Reshaping a nanobody against a Sphingomonas phosphohydrolase

The target was a phosphohydrolase from Sphingomonas, or possibly one domain of it: MTEPSYDACIVDAELRARAAYAAPDRHYHDERHLEDCLRELDWVHGLGGGETRLLKWAILWHDAVYEPGRADNEDKSAELAMMELERCGIAAADAAEVARLIRLTADHRAEDGDRLGQLLVSIDLAILGADPSRYADYVAAVRKEYAAVDDDGWKNGRTRVLRQLLDADAIYPHPEFRSRLERQARANIQAELAALEA

The starting design was a nanobody (VHH): QVQLQESGGGLVQPGGSLRLSCAASGFTFGIVVMSWVRQAPGEGREWVSAIILRSGFIYYADSVKGRFTIARDNVKNTLYLLMDSLKSDDTAVYYCARFDLRPGTGTLEYIWGQGTQVTVSS

A model of the two together, with the target as the first chain:
Amino acid sequence: MTEPSYDACIVDAELRARAAYAAPDRHYHDERHLEDCLRELDWVHGLGGGETRLLKWAILWHDAVYEPGRADNEDKSAELAMMELERCGIAAADAAEVARLIRLTADHRAEDGDRLGQLLVSIDLAILGADPSRYADYVAAVRKEYAAVDDDGWKNGRTRVLRQLLDADAIYPHPEFRSRLERQARANIQAELAALEA
Amino acid sequence: QVQLQESGGGLVQPGGSLRLSCAASGFTFGIVVMSWVRQAPGEGREWVSAIILRSGFIYYADSVKGRFTIARDNVKNTLYLLMDSLKSDDTAVYYCARFDLRPGTGTLEYIWGQGTQVTVSS
Repeated sequence: MTEPSYDACIVDAELRARAAYAAPDRHYHDERHLEDCLRELDWVHGLGGGETRLLKWAILWHDAVYEPGRADNEDKSAELAMMELERCGIAAADAAEVARLIRLTADHRAEDGDRLGQLLVSIDLAILGADPSRYADYVAAVRKEYAAVDDDGWKNGRTRVLRQLLDADAIYPHPEFRSRLERQARANIQAELAALEA
Repeated sequence: QVQLQESGGGLVQPGGSLRLSCAASGFTFGIVVMSWVRQAPGEGREWVSAIILRSGFIYYADSVKGRFTIARDNVKNTLYLLMDSLKSDDTAVYYCARFDLRPGTGTLEYIWGQGTQVTVSS
């Protein structure tokens, strides 16, 4: 039996990444999240084909490893992506760039001049700027994923994350996402904080 | 304990149709991807179609879009590949493959059927 072709190897790896999002205990970090991120990528203009491919792979793998409360989900996802892409013959520099992008989703920070990082972080955070009912659905879904955390632990951890987002000069490092989503995201987060603190 | 048994291959003229079946037996846990994979003589494997069972996500290779349809019968635990408008380039051994992803392990194990020959001959 001959080895898989380059295209066959990539198709298999992408299918396996997608399958991770179908896990029954994923309520937010599921296939809808993945498709929403891919849809946001489709909206982005001014990307070359190579850049689009790197971002697509980063999106596909960024939550492929996900266990709520673990500190290393993004690092493990990045490691998985790099291993799979290199196994399929993707250049090491490109696989490393995908891994780098995925790791940025751990703290959602991207430096000035890091256009791809700014895009991936902004895509991952686009849900924050959704209309209020979609935002509420997102919050309820994440709460279900953290079902093992009691209400006090959830309140404390969620409040900390939301305050860090509000304290930033900008939630969205990419200017087009900021222009479109920043105001609504801040309103959503402020409303959630008020509810948590009541 | 999962076993896969393909059937439905054979010789067909160009433009013809075939239906491949993959009967799955045994009990499994986890997230399951079922695939049709083909291998022509002297070539590597090509993923022809796949379905993620829980979500219903379906993949088709560009070479078969519009001609092939993947389908599932949950009652019979059977996966199908309906192949229409067959071409000589579709000649290959077609394998049913099952991948079961267990959460948090990263352990990846394919279970392959024995394959069924499809020959499209003018």

Residues are numbered sequentially along each chain, not by an antibody scheme. All structures and outcomes were predictions about the interface, untested by experiment.

The nanobody sat on a mostly helical patch. Its framework W47 and CDR2 residues A50, I52, F57 and Y59 covered the target from A8 to A19, while R54 and S55 hydrogen-bonded to the target's A22 backbone and E31, respectively. I31 of CDR1 lay against target A19, A22 and A23, and CDR3 met target D12, R16, A19 and A20. Each round made one or more swaps in the baseline, the best nanobody so far, and was judged against it.

1. Y110E replaced a CDR3 tyrosine that hydrogen-bonded to target D12 and rested against target D12 and R16. The calculation was essentially indifferent, so tyrosine stayed. The glutamate formed a salt bridge with target R16 but sat near the negative D12, and attraction and repulsion may have cancelled.

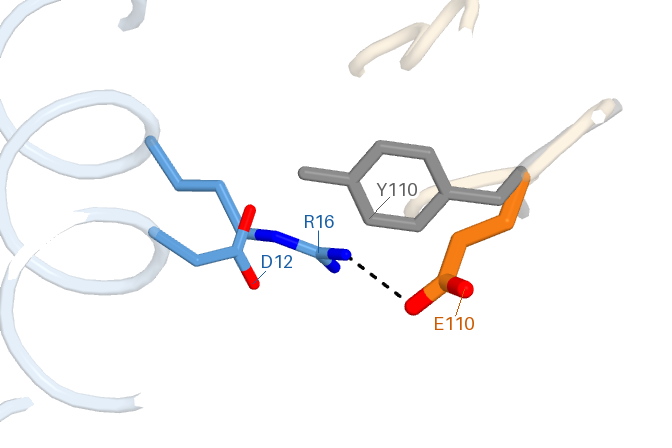
Y110E beside target D12 and R16, with the old side chain in gray, the new one in orange and target residues in blue. Here and below, any dashes link polar atoms that lie close in one sampled model; the text follows the consensus of the predictions, so the two can differ.

2. F57L exchanged a CDR2 ring lying against target L15 and R18 for a branched side chain. The calculation strongly disfavored it, and it was dropped. The variant could not be placed reliably on the target, which suggests that leucine's hydrophobicity was no substitute for a broad, flat ring.

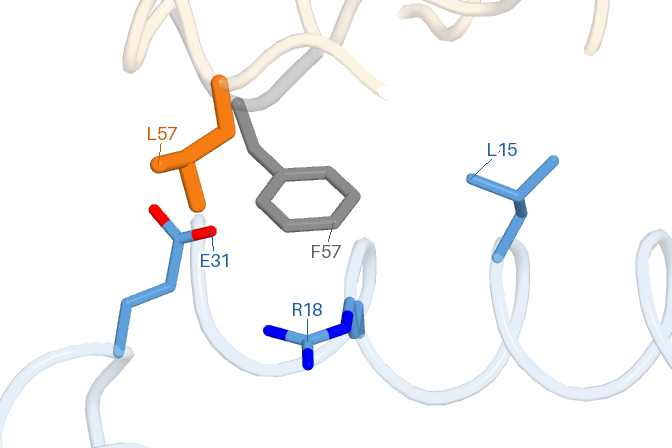
F57L laid onto the earlier design's pose, with target L15, R18 and E31.

3. L108Y put tyrosine in place of a CDR3 leucine that touched target R16. This swap was favored and entered the baseline. The tyrosine had no consistent target partner in this model, so the contacts did not explain the gain.

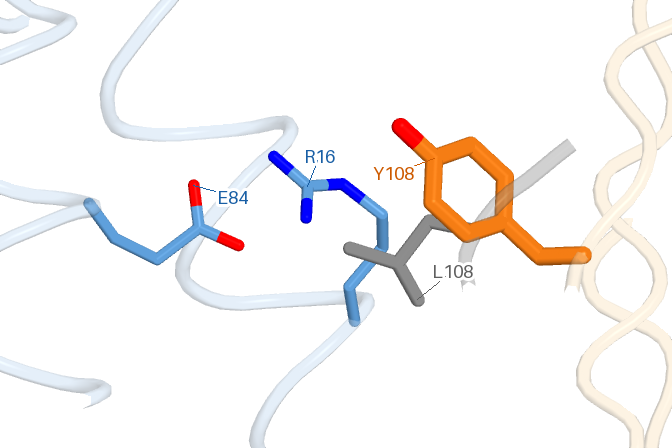
L108Y with target R16 and E84.

4. R54F changed a CDR2 arginine that, in the new baseline, leaned on target P24. It was disfavored, and arginine remained. Phenylalanine found no lasting contact, although binder Y108 now reached target R16. A long, flexible side chain probably followed this target loop better than a rigid ring did.

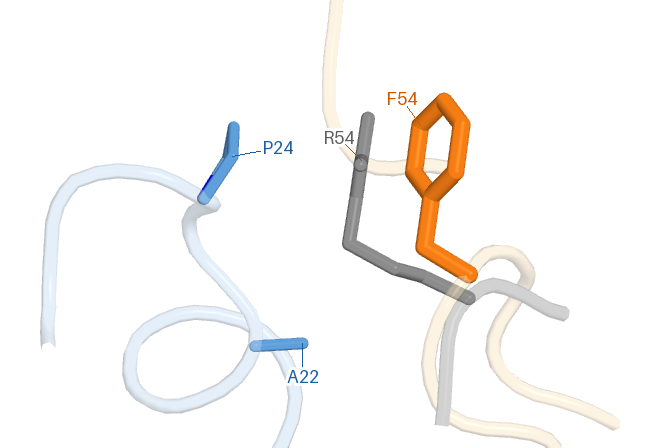
R54F with target A22 and P24.

5. F57Y+R102K+E109K added a hydroxyl to the CDR2 ring resting on target R18 and put lysines at two CDR3 positions without regular target contact. The calculation favored the set, and all three swaps were carried forward. Y57 stayed against target R18 and also hydrogen-bonded to it, while neither lysine engaged the target. That bond was a plausible contributor, but so was the shift in overall charge, and no swap was tested alone.

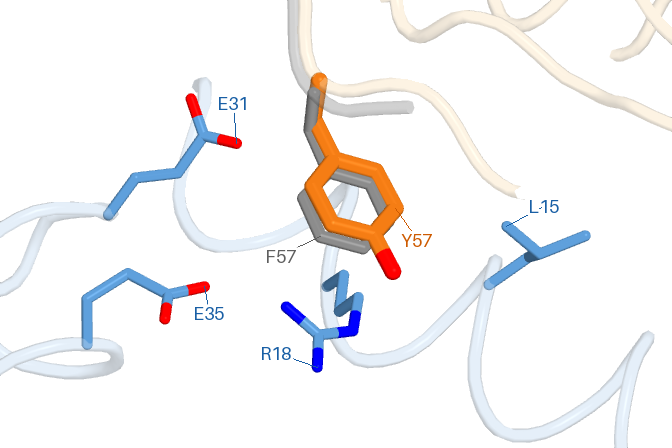
F57Y with target L15, R18, E31 and E35.

6. F99K placed a positive charge where a CDR3 phenylalanine had covered target R16 and A19. It was heavily disfavored and set aside. The lysine made a salt bridge with target D12 but gave up the ring's packing. That loss, perhaps with the cost of stripping water from a charge near target R16, seemed to outweigh the new pairing.

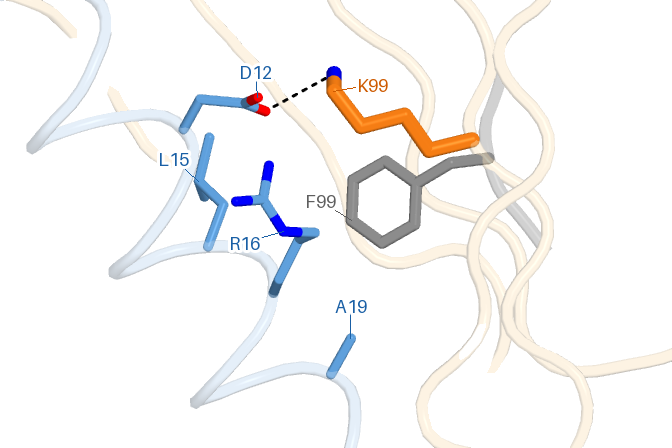
F99K with target D12, L15, R16 and A19.

7. R54Y replaced the CDR2 arginine, which at this stage touched target P24 and hydrogen-bonded to the target's A22 backbone. The calculation disfavored the swap, leaving the baseline intact. Tyrosine only grazed target A22. As with phenylalanine, the ring apparently could not reproduce arginine's fit against the loop, even with a hydroxyl to offer.

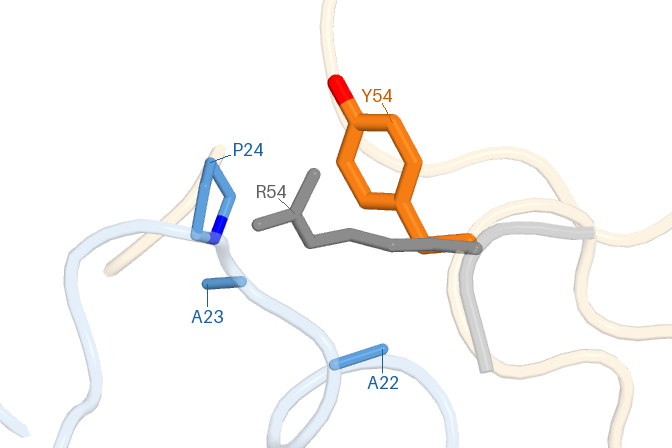
R54Y with target A22, A23 and P24.

8. S55R lengthened a small CDR2 residue that hydrogen-bonded to target E31. The variant was disfavored by a wide margin, and serine was kept. Arginine formed salt bridges with target D30 and E31, but packing changed elsewhere. Binder Y57, Y59 and L101 picked up target E31, R18 and R16, respectively, while W47 lost target A8 and D12, and Y57 no longer lay against target R18. Making room for arginine probably cost more than its salt bridges returned.

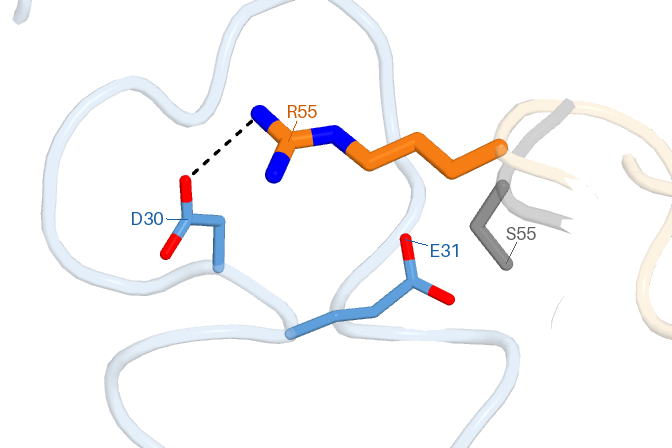
S55R with target D30 and E31.

9. I31Y+Y57H+L101G altered every CDR. Binder I31 had touched target A19, A22 and A23, Y57 had lain against and bonded to target R18, and L101 had covered target A19 and A20. The calculation strongly disfavored the combination, and none of it was kept. The nanobody shifted, with Y31 on target A20 and A23 and neither H57 nor G101 holding a contact. Binder K102 gained a salt bridge to target E67, and Y108 met target L80 and hydrogen-bonded to target E84. Losing the hold around target R18 and A19 likely mattered, though no single swap could be blamed.

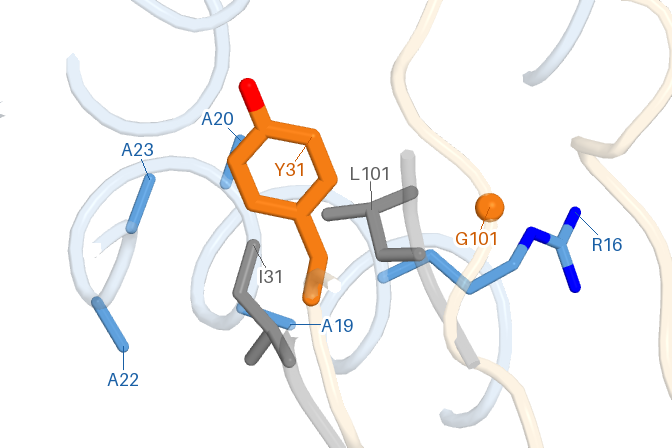
I31Y and L101G with target R16, A19, A20, A22 and A23.

10. F99L substituted leucine for the CDR3 ring on target R16 and A19. The calculation favored it, making this the new baseline. Leucine retained only the R16 contact, so added contacts could not account for the result. A smaller side chain that, unlike lysine, stayed nonpolar may simply have fitted more comfortably.

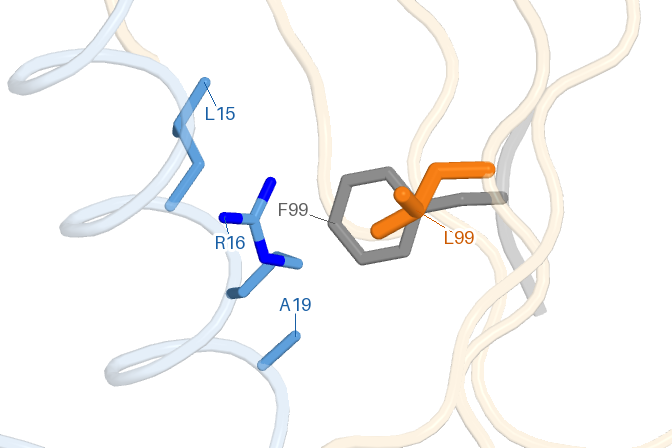
F99L with target L15, R16 and A19.

11. V33A+I52L+Y110D changed a CDR1 valine that brushed target A19, a CDR2 isoleucine on target R18 and A19, and the CDR3 tyrosine bonded to target D12. The trio was sharply disfavored and discarded. The pose moved, A33 had no stable partner, and binder L101 lost target A20, though L52 kept isoleucine's contacts. D110 paired with target R16 while lying near the like-charged D12. Glutamate had made a similar trade without penalty in round 1, so repulsion alone was a doubtful explanation.

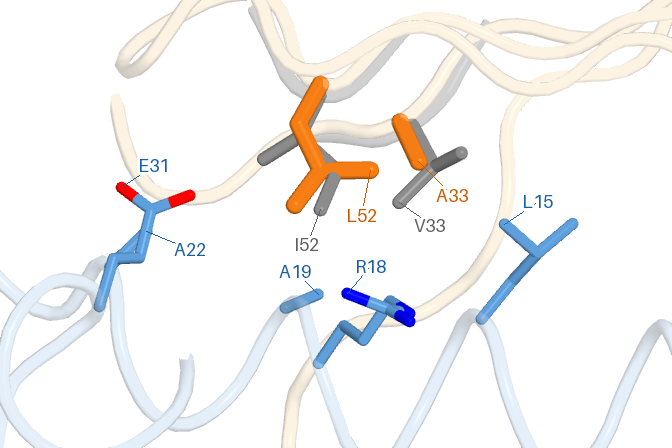
I52L and V33A with target L15, R18, A19, A22 and E31.

12. Y59D put aspartate where a CDR2 tyrosine lay across target V11 and L15. It was disfavored by the calculation and not adopted. Aspartate made no persistent contact, and binder W47 and Y110 both lost their packing against target D12. A short, charged side chain was presumably a poor cover for this hydrophobic patch.

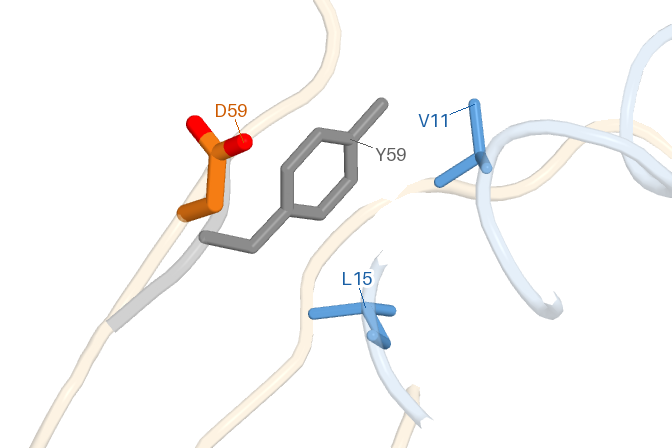
Y59D with target V11 and L15.

13. G104P introduced a rigid proline at a CDR3 glycine that skimmed target V65. The calculation showed no real preference, so glycine stayed. Proline settled against target E67, and the neighboring binder P103 against target A23, but these peripheral contacts seemed to bring little net benefit.

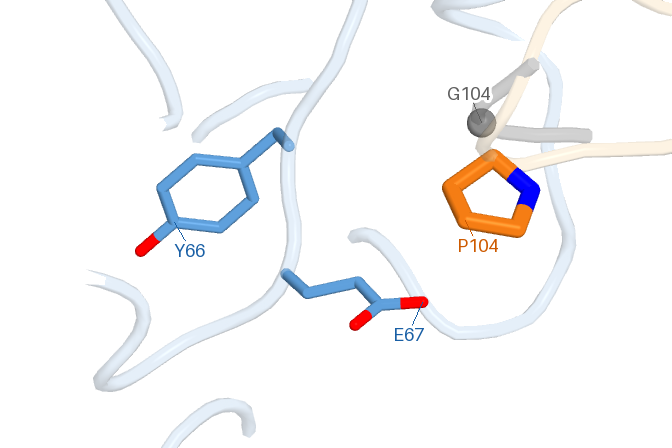
G104P with target Y66 and E67.

14. P103L replaced the adjacent CDR3 proline, which only just reached target A23. The swap was neither favored nor disfavored, and the baseline stood. Leucine lay against target A23 and P24, but the extra packing may have been too exposed to matter, or offset by a looser loop.

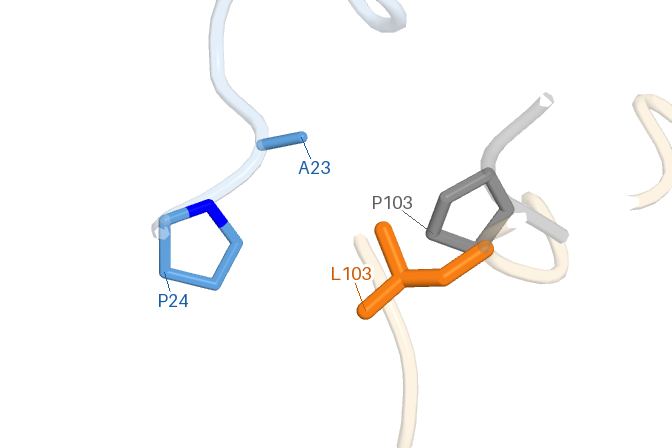
P103L with target A23 and P24.

15. A50V+Y59L+L99E changed two CDR2 residues, A50 on target L15 and Y59 on target V11 and L15, along with the CDR3 leucine on target R16. The calculation strongly disfavored the set, which was dropped. No dependable pose emerged, leaving no contacts to interpret. Crowding at position 50, the missing ring at 59 and a charge at 99 could each have contributed.

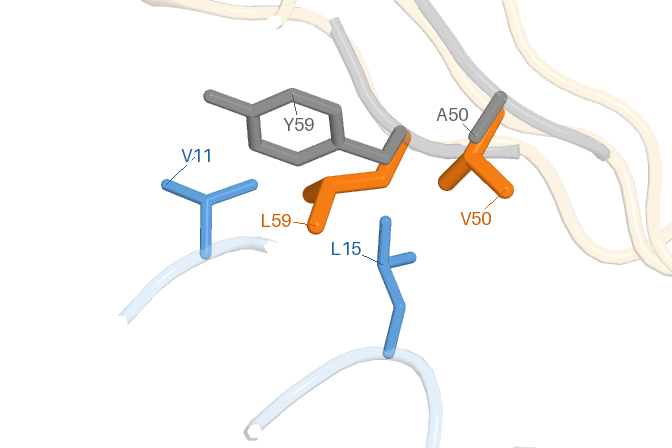
Y59L and A50V laid onto the earlier design's pose, with target V11 and L15.

The best design was the baseline from round 10, carrying F57Y+F99L+R102K+L108Y+E109K. The calculation strongly favored it over the start and predicted its interface with confidence. Its sequence was: QVQLQESGGGLVQPGGSLRLSCAASGFTFGIVVMSWVRQAPGEGREWVSAIILRSGYIYYADSVKGRFTIARDNVKNTLYLLMDSLKSDDTAVYYCARLDLKPGTGTYKYIWGQGTQVTVSS

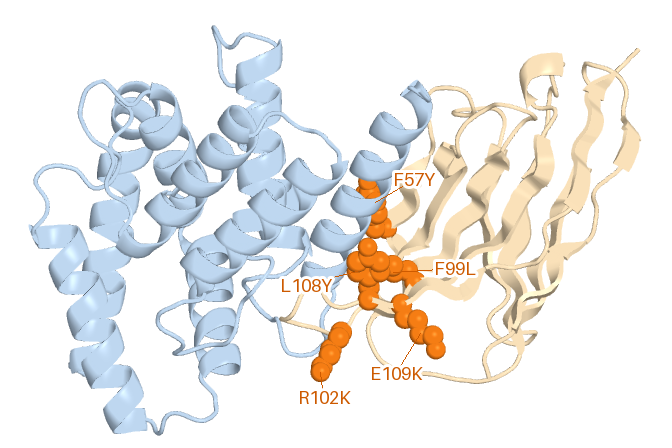
The whole final complex, with the target in pale blue, the binder in pale orange and side chains that differ from the start as orange spheres.

Against this target, the predictions favored nonpolar cover along the helical face, supported by well-placed hydrogen bonds. Binder W47, A50 and Y59 covered the patch around target V11 and L15, while I31, I52 and L101 gathered around target A19, although of these only Y59 was swapped alone. Position 99 did best with leucine against target R16. Position 57 appeared to need a phenylalanine or tyrosine ring on target R18, and tyrosine was preferred to leucine at 108 for unclear reasons. Arginine at 54 and a small serine at 55 suited the target's A22 backbone and E31, and tyrosine at 110 bonded to target D12, though glutamate was tolerated there.

The predictions argued against rings at binder position 54, arginine at 55, leucine at 57, and the charges tried at 59 and 99. Extra contacts from 103 and 104 made little difference. No variant that gained a salt bridge was favored, so the charged residues on this surface appeared better met by packing and hydrogen bonds than by opposite charges that displaced them.